Biochemist: A tyrosine in a target loop stands out at this site, surrounded by hydrophobic and charged side chains. Our target is a gamma-glutamylcyclotransferase family protein from Chitinibacteraceae.

Its sequence is: MSELVFVYGTLKQGCSNHHWMDKAPCLGSASTVAHYALYTIQYPFLYDGQALYPVEGEVYRVSMAGLHKLDILEAHPDDYCRRQIPVRLSDGAVVQAWTYFHPQPTGVLLERGVFEEVRR

The starting 70-residue minibinder is: NKILEKLVSIMKKIVAILEKIIDALKKLKSSTSSDDSKKKISDALESAEIAFDKTDRAEIRLSYAIRQAQ

The predicted pose of the binder on its target:
């Protein structure tokens, strides 16, 4: 059994937490169909309370065990809360993917939906 | 607030120690041939990586809150 997960932050290819994906297959880059807000300090908070821009990221196919590990990392549901949302792949296909939201974001609001990790 | 700044400093030290533990566990796993030992090392590694990430995130949030209060 597998699930699709959309990642927009430190889980992305080349970012500090990518190893949590455990070499799960990447379906490629994607953008959210709906508009949200990204806040960041050194890792991002996806916020549903402001509809500003589509958010850019990547879609992975994870096992149920893989999804459980991500829930541990994100402290779901006590910290980040996941739900399935439509995301558009680079070939135009729309898929439903689990995405982690935060109800009380902190940090700096990004002007566009692209997180770039900055070392501290 | 000097108490909060000292807590941040302690958290940064814990993160650095956890990073060294993770590196050591990775090296131990790669030099170990027993499947049973590799599984035990992998379990310890997963626990250390969880502790590292949670401590790192807590330090980042606290550091930001201190800066915003100034």
């Amino acid at each position: 059994m597998s699930e699709l997960v959309f990642v927009y932050g430190t889980l992305k290819q080349g970012c500090s937490n990518h190893h949590w994906m455990d070499k799960a297959p990447c379906l490629g880059s994607a953008s959210t169909v709906a508009h949200y807000a990204l806040y960041t300090i050194q890792y991002p908070f996806l916020y549903d309370g402001q509809a500003l821009y589509p958010v850019e990221g990547e879609v992975y196919r994870v096992s149920m065990a893989g999804l459980h590990k991500l829930d541990i990392l994100e402290a779901h549901p006590d910290d980040y809360c996941r739900r399935q949302i439509p995301v558009r792949l680079s070939d135009g296909a729309v898929v439903q993917a689990w995405t982690y939201f935060h109800p009380q974001p902190t940090g700096v609001l990004l002007e566009r939906g692209v997180f770039e990790e900055v070392r501290r | 607030n000097k108490i909060l700044e000292k807590l941040v400093s302690i958290m940064k030290k814990i993160v650095a120690i956890l990073e060294k533990i993770i590196d050591a566990l990775k090296k131990l796993k790669s030099s170990t041939s027993s499947d049973d030992s590799k599984k035990k090392i992998s379990d310890a590694l997963e626990s250390a990586e969880i502790a590292f990430d949670k401590t790192d995130r807590a330090e980042i949030r606290l550091s930001y809150a201190i800066r915003q209060a100034q």

How do they meet?

Structural biologist: The binder's second helix lies across that tyrosine, target Tyr43, reaching from target Trp20 and Ile72 to the loop around Gly107. All structures and binding effects here are computed estimates, untested by experiment. Each round alters the best design so far, the parent, which changes only when a variant outranks it.

Biochemist: What happens with Glu46→Pro/Asp53→Ala?

Structural biologist: The pair is predicted to be tolerated, ranking about level. Proline gives up the salt bridge to target Lys69, while alanine loses the hydrogen bond to target Asn17 and only grazes Trp20 and Leu73. Neither polar link seems essential, though binder Tyr64 gains contact with target Thr106.

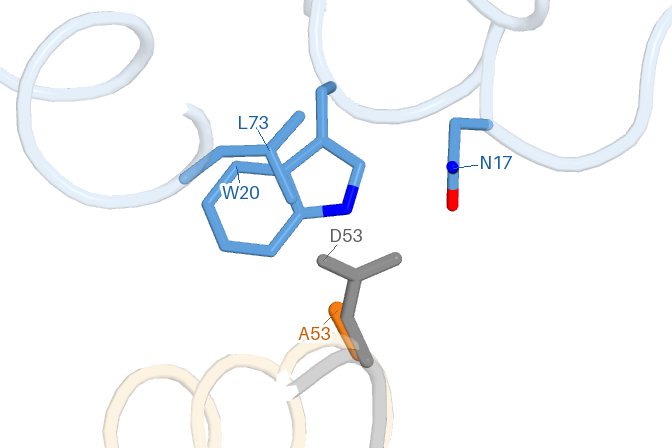
Asp53→Ala, with the old side chain gray, the new one orange, and target Asn17, Trp20 and Leu73 blue. The close-ups each come from a single predicted structure, whose polar contacts are dashed; a bond that most other predictions lack is treated as absent in the text.

Biochemist: And Asp56→Glu/Arg61→Lys?

Structural biologist: Predicted affinity holds steady. Although both charges are preserved, the salt bridges to target Arg120 and Asp79 disappear. Lysine merely brushes target Tyr43, where arginine packs and hydrogen-bonds. The contacts don't explain why this costs so little.

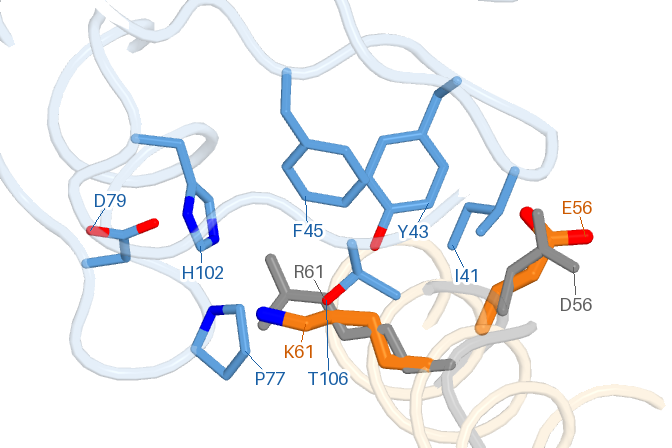
Asp56→Glu/Arg61→Lys with target Tyr43, Phe45 and Asp79.

Biochemist: What about Arg57→Leu/Tyr64→Thr?

Structural biologist: It ranks far lower, with no reliable placement on the target. In the parent, Arg57 lies against target Tyr43 and pairs with Glu74, while binder Tyr64 covers target Ile41 and Gly107. Losing the charge, the ring or both could be responsible.

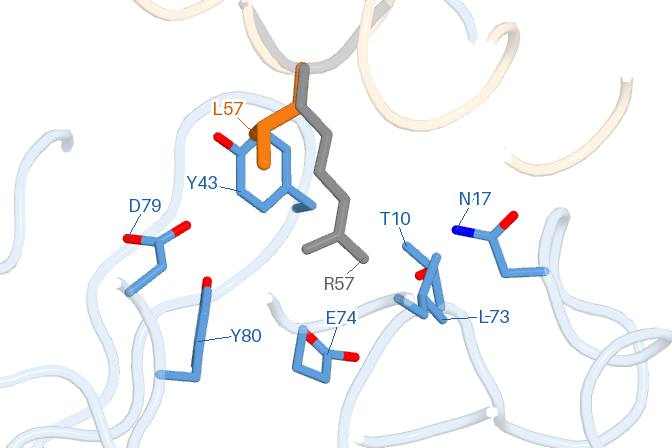
Arg57→Leu laid onto the parent's pose, near target Tyr43 and Glu74.

Biochemist: How does Ile50→Lys/Arg57→Tyr fare?

Structural biologist: It scores far below the parent, and its position is uncertain. Lysine brings charge to where isoleucine rests on hydrophobic target Trp20 and Ile72, and tyrosine cannot replace the salt bridge to target Glu74. Either is a plausible penalty.

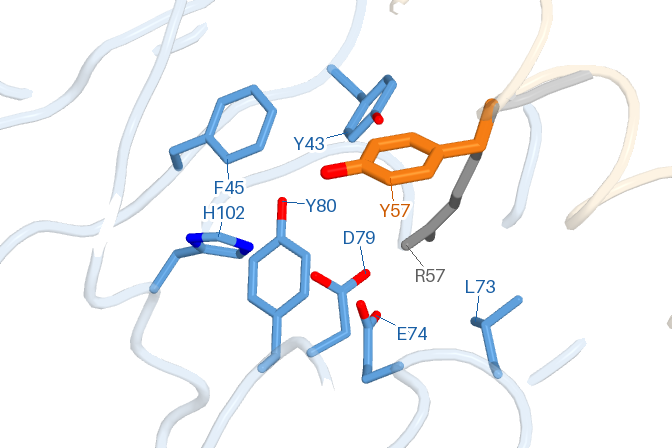
Arg57→Tyr overlaid on the parent's pose, beside target Tyr43, Phe45 and Glu74.

Biochemist: And Asp53→Val/Ile60→Leu?

Structural biologist: Predicted affinity rises, making this the parent. Valine drops the hydrogen bond to target Asn17 but stays against Leu73, probably a better partner for a nonpolar group. Leucine retains contact with target Gln42, Tyr43 and Arg120 while leaving Ile41, which binder Arg61 now reaches. Binder Tyr64 adds target Thr106. Neither substitution can claim the gain alone.

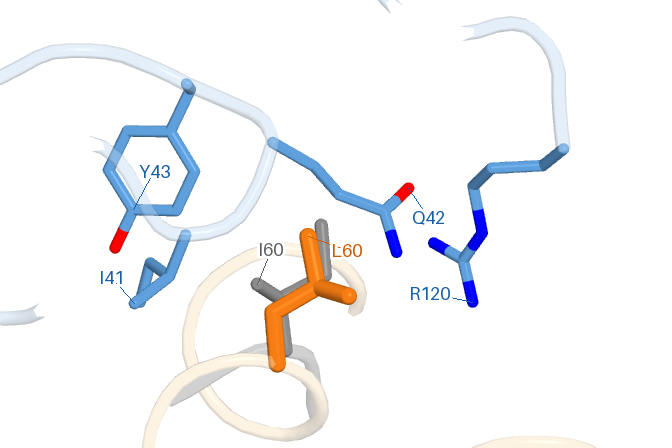
Ile60→Leu among target Ile41, Gln42, Tyr43 and Arg120.

Biochemist: What does Arg57→Leu/Tyr64→Asn do?

Structural biologist: The modelled interaction gets much weaker, leaving no trustworthy arrangement. Again the partner of target Glu74 is gone. Asparagine is also probably too short to imitate the parent's Tyr64, which spans target Ile41 and Thr106 and hydrogen-bonds to the Gly107 backbone.

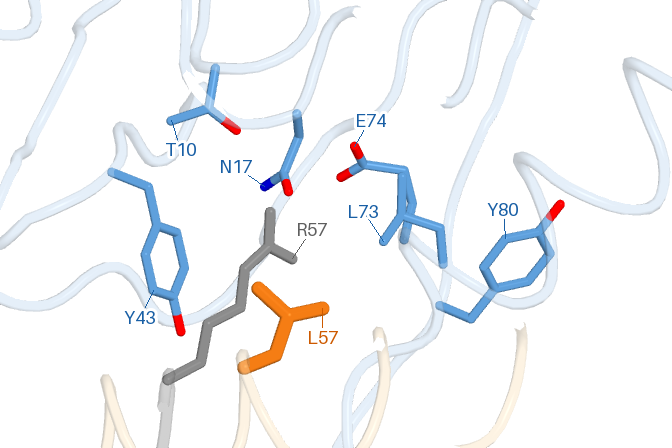
Arg57→Leu with target Tyr43, Leu73 and Glu74.

Biochemist: And Arg61→His/Tyr64→Phe?

Structural biologist: That ranks lower, and the docking is unclear. Phenylalanine keeps the ring but lacks a hydroxyl for the backbone of target Gly107. Histidine, shorter and mostly neutral, seems unlikely to maintain arginine's links to target Asp79 and Tyr43.

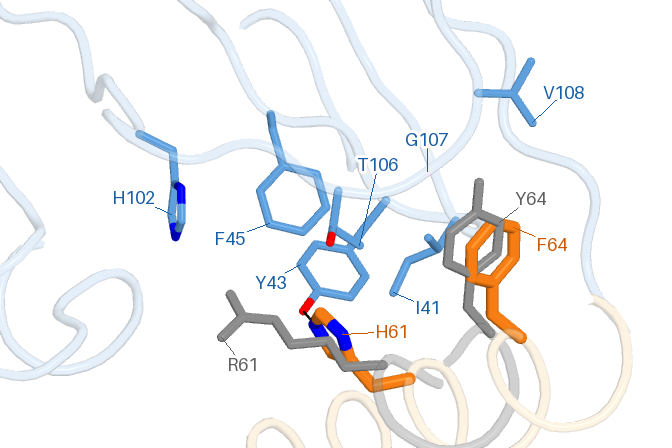
Arg61→His/Tyr64→Phe near target Tyr43, Thr106 and Gly107.

Biochemist: How about Lys54→Arg/Arg61→Leu?

Structural biologist: Predicted affinity falls. Binder Arg54 preserves the hydrogen bond to the target's Ile72 backbone and adds contact with Ala75. Leucine fits against target Ile41, Phe45 and Thr106 but forfeits the polar bonds to Tyr43 and Asp79, suggesting that hydrophobic contact alone is insufficient there.

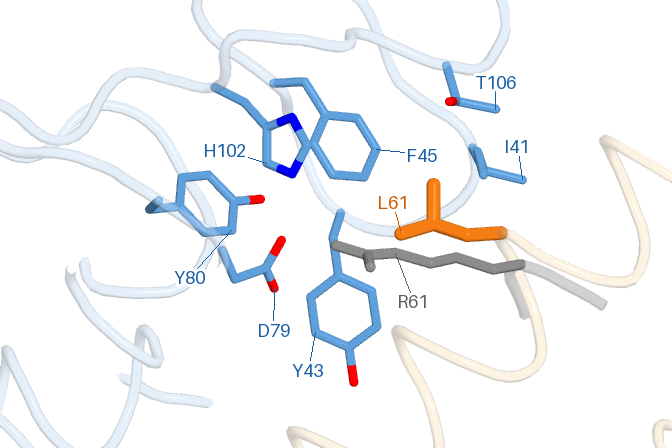
Arg61→Leu beside target Ile41, Phe45, Asp79 and Thr106.

Biochemist: What comes of Arg57→Ile/Leu60→Trp?

Structural biologist: The ranking hardly moves. Isoleucine stays on target Tyr43 without the Glu74 salt bridge, and tryptophan settles on target Ile41 and Gln42. Binder Arg61 also loses its bonds to target Tyr43 and Asp79. Perhaps the large ring compensates; evidently binder Arg57 is replaceable in this combination.

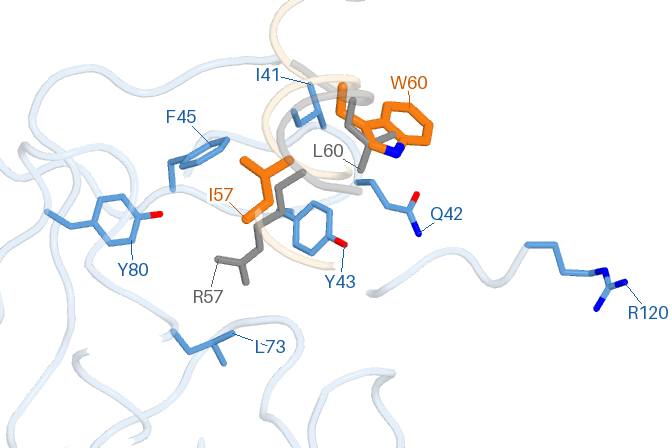
Arg57→Ile/Leu60→Trp with target Ile41, Gln42 and Tyr43.

Biochemist: And Ile50→Asn/Leu60→Phe?

Structural biologist: This pair is predicted to be very damaging, and no dependable complex emerges. Polar asparagine probably suits target Trp20 and Ile72 poorly, though this round cannot separate that from adding a ring beside target Tyr43.

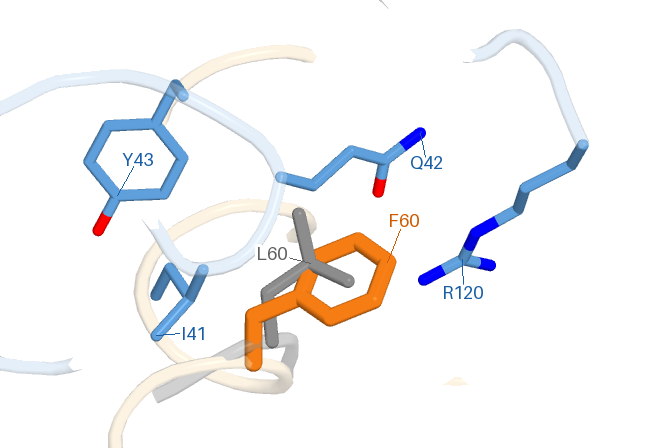
Leu60→Phe near target Gln42, Tyr43 and Arg120.

Biochemist: What about Val53→Ile/Asp56→Thr?

Structural biologist: It scores alongside the parent. The larger isoleucine touches target Trp20 as well as Leu73, while threonine surrenders the salt bridge to target Arg120. These effects may cancel, or both may be small.

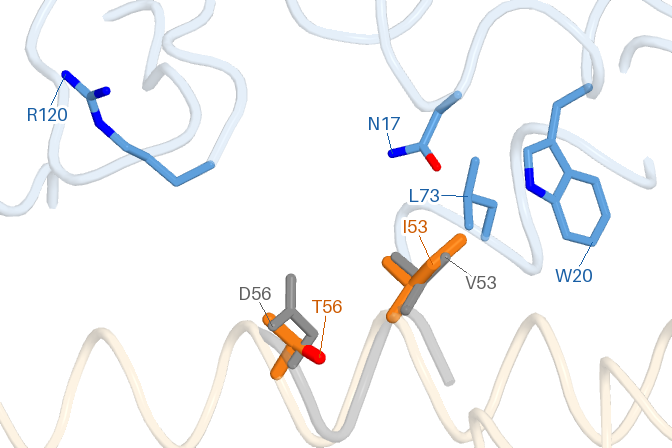
Val53→Ile/Asp56→Thr with target Trp20, Leu73 and Arg120.

Biochemist: And Glu59→Asp/Leu60→Phe?

Structural biologist: Predicted affinity is essentially unchanged. The shorter aspartate loses its salt bridge to target Arg120, while phenylalanine keeps leucine's partners and adds target Ile41. Since the ring is accommodated here, Ile50→Asn becomes the likelier cause of the earlier drop.

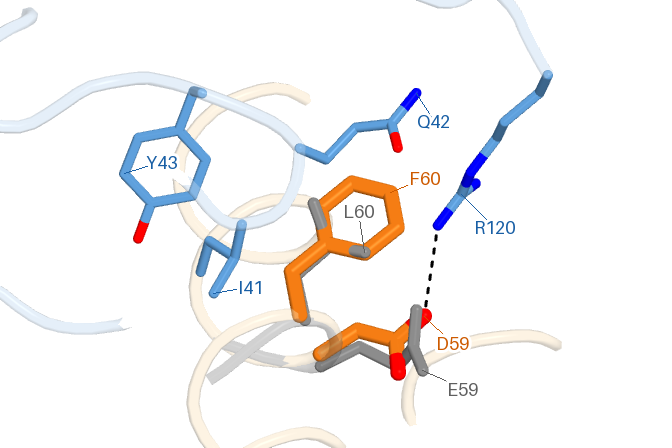
Glu59→Asp/Leu60→Phe beside target Ile41, Tyr43 and Arg120.

Biochemist: How does Asp56→Arg/Arg57→Trp come out?

Structural biologist: Far below the parent, with its binding geometry unresolved. Reversing the charge opposite target Arg120 probably turns attraction into repulsion, and bulky tryptophan offers no positive charge to target Glu74.

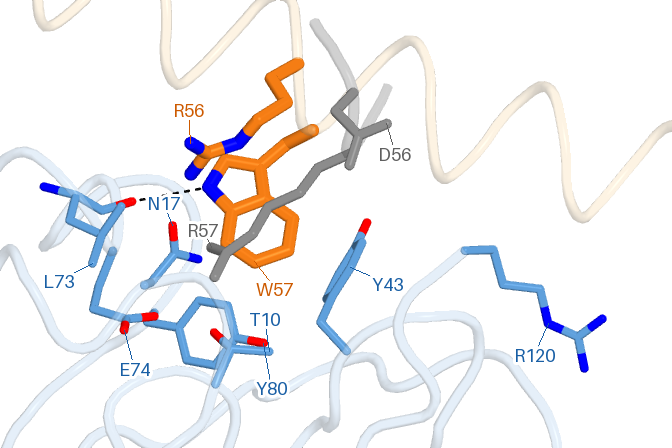
Asp56→Arg/Arg57→Trp with target Tyr43, Glu74 and Arg120.

Biochemist: And Val53→Glu/Leu60→Ile?

Structural biologist: The modelled interaction gets weaker. Glutamate restores a hydrogen bond to target Asn17 but returns an acid to the neighbourhood of Leu73. Isoleucine regains target Ile41, while binder Arg61 loses that contact and its hydrogen bond to target Tyr43. This roughly reverses the earlier gain's chemistry, again changing both positions together.

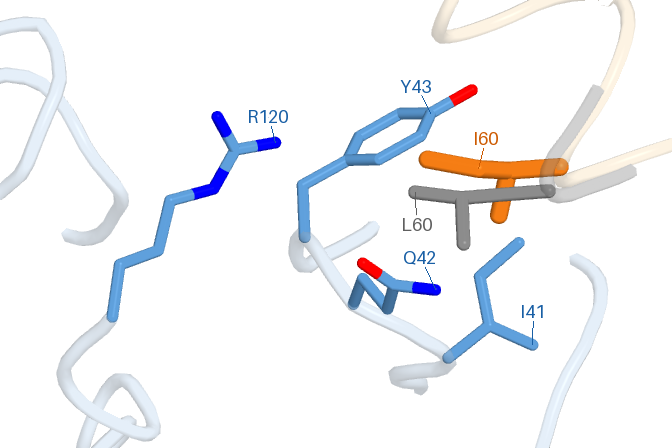
Leu60→Ile among target Ile41, Gln42 and Tyr43.

Biochemist: What happens with Lys12→Arg/Lys54→Ile?

Structural biologist: It ranks far higher and becomes the parent. Binder position 12, in the first helix, has no lasting target contact either way. Isoleucine loses lysine's hydrogen bond to the target's Ile72 backbone and only skims Ile72 and Leu73. Elsewhere, binder Glu46 gains target Trp20, and binder Asp56 now touches and hydrogen-bonds to target Tyr43, as binder Arg61 loses its bond to that ring. The helix may sit more favorably, but the substituted residues' own contacts don't explain so large a gain.

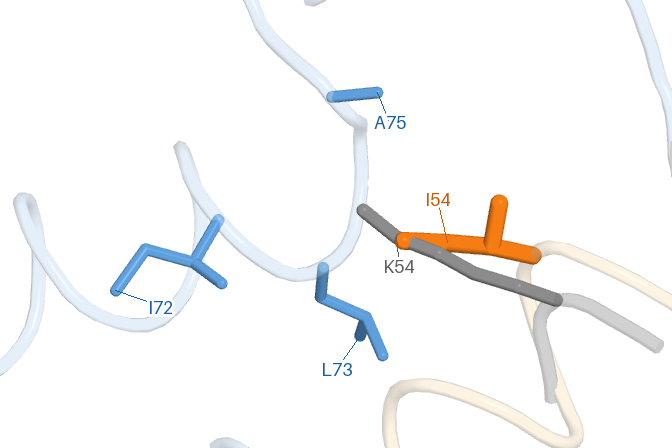
Lys54→Ile beside target Ile72, Leu73 and Ala75.

Biochemist: And Arg57→Asn/Arg61→Leu?

Structural biologist: Predicted affinity falls steeply, and the binder cannot be placed with confidence. In this parent, Arg57 pairs with target Glu74 and Asp79, hydrogen-bonds to the Leu73 backbone and lies against Tyr43, Phe45 and Tyr80. Binder Arg61 shares target Asp79 and hydrogen-bonds to His102, Thr106 and the Gln104 backbone. Shorter, neutral side chains presumably cannot sustain that network.

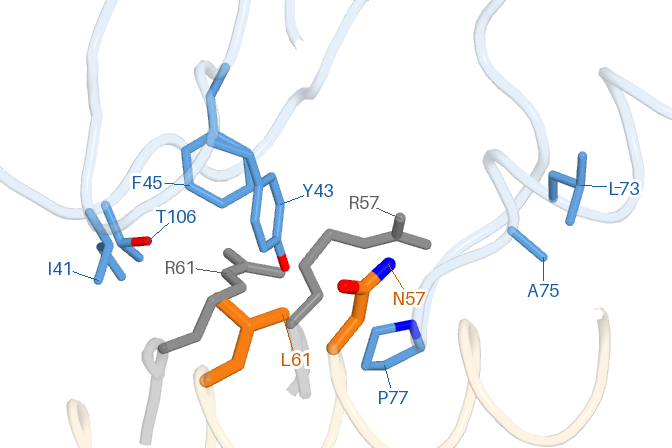
Arg57→Asn/Arg61→Leu near target Tyr43, Phe45 and Thr106.

Biochemist: What about Asp36→Glu/Ala65→Asp?

Structural biologist: The pair is predicted to be advantageous and is carried forward. Neither acid at binder position 36 engages the target steadily, and binder Asp65 adds only a glancing contact with target Thr106. The interface offers no clear explanation.

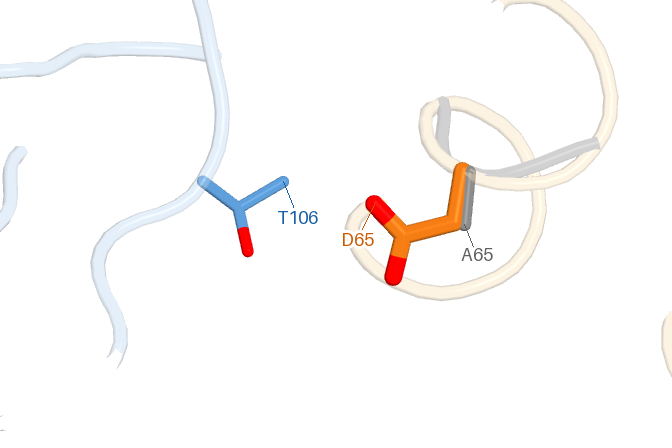
Ala65→Asp beside target Thr106.

Biochemist: And Val53→Ala/Tyr64→Asp?

Structural biologist: That scores far below the parent, without a credible bound position. Alanine offers target Leu73 less surface, and aspartate removes the ring covering target Ile41, Thr106 and Gly107. Alanine is tolerated at binder position 53 in the first round, so I suspect mainly the tyrosine's loss.

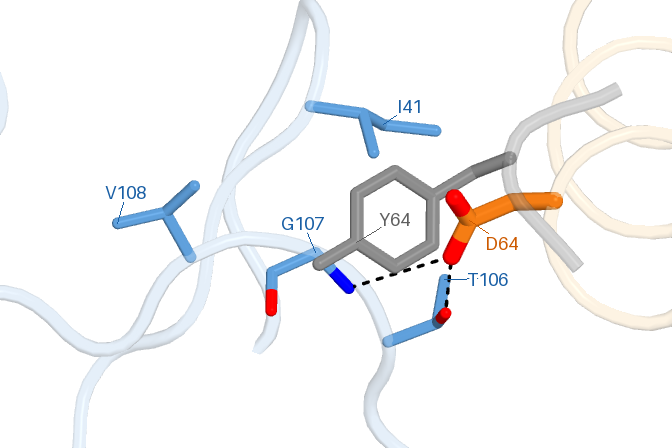
Tyr64→Asp with target Ile41, Thr106 and Gly107.

Biochemist: How does Glu49→Arg/Ile50→Leu fare?

Structural biologist: It ranks lower. Both new side chains retain target Trp20, with arginine adding His19 and leucine adding Leu73. Binder Glu59 and Arg61 regain contacts too, but binder Asp56 loses target Tyr43 and binder Arg57 loses target Phe45. Those central losses may outweigh the additions.

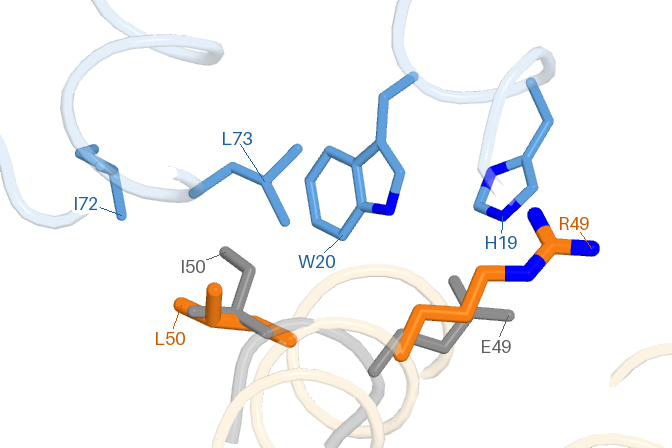
Glu49→Arg/Ile50→Leu with target His19, Trp20, Ile72 and Leu73.

Biochemist: Which design leads overall?

Structural biologist: The one carrying Lys12→Arg/Asp36→Glu/Asp53→Val/Lys54→Ile/Ile60→Leu/Ala65→Asp. It ranks far above the start, with a confidently predicted interface.

Its sequence is: NKILEKLVSIMRKIVAILEKIIDALKKLKSSTSSDESKKKISDALESAEIAFVITDRAELRLSYDIRQAQ

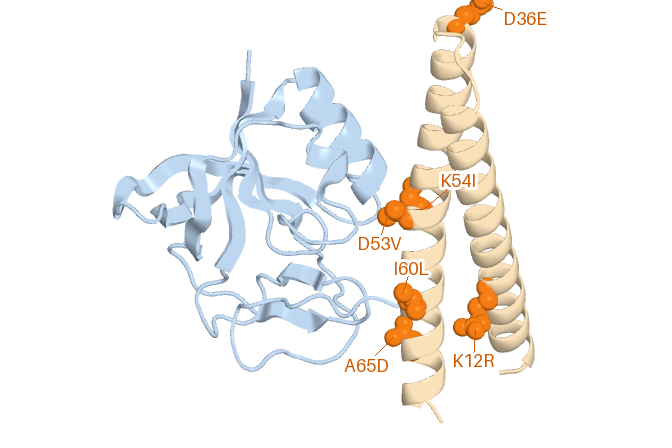
The final complex, with the target pale blue, the binder pale orange and side chains differing from the start as orange spheres.

Biochemist: So what does this target want from a binder?

Structural biologist: The predictions favor a helix with central arginines at 57 and 61, whose length and charge suit the target's aromatic Tyr43 and Phe45 and acidic Glu74 and Asp79. On one side, they favor binder Ile50 against target Trp20 and Ile72, and valine or isoleucine at 53 against target Leu73. On the other, they favor binder Tyr64, offering a ring to target Ile41 and a hydrogen bond to the Gly107 backbone. Binder position 60 suits leucine and can accommodate aromatic rings. Binder Asp56 complements target Tyr43 and Arg120, although its salt bridge appears dispensable. Binder Ile54 with Arg12, and Glu36 with Asp65, are favored as pairs for unclear reasons.

With the caution that every substitution comes paired with another, the predictions argue against polar residues at binder position 50, an acid at 53, positive charge at 56, neutral replacements at 61 and small polar residues at 64. Replacing binder Arg57 is also disfavored, except in the tolerated pairing of Ile57 with Trp60.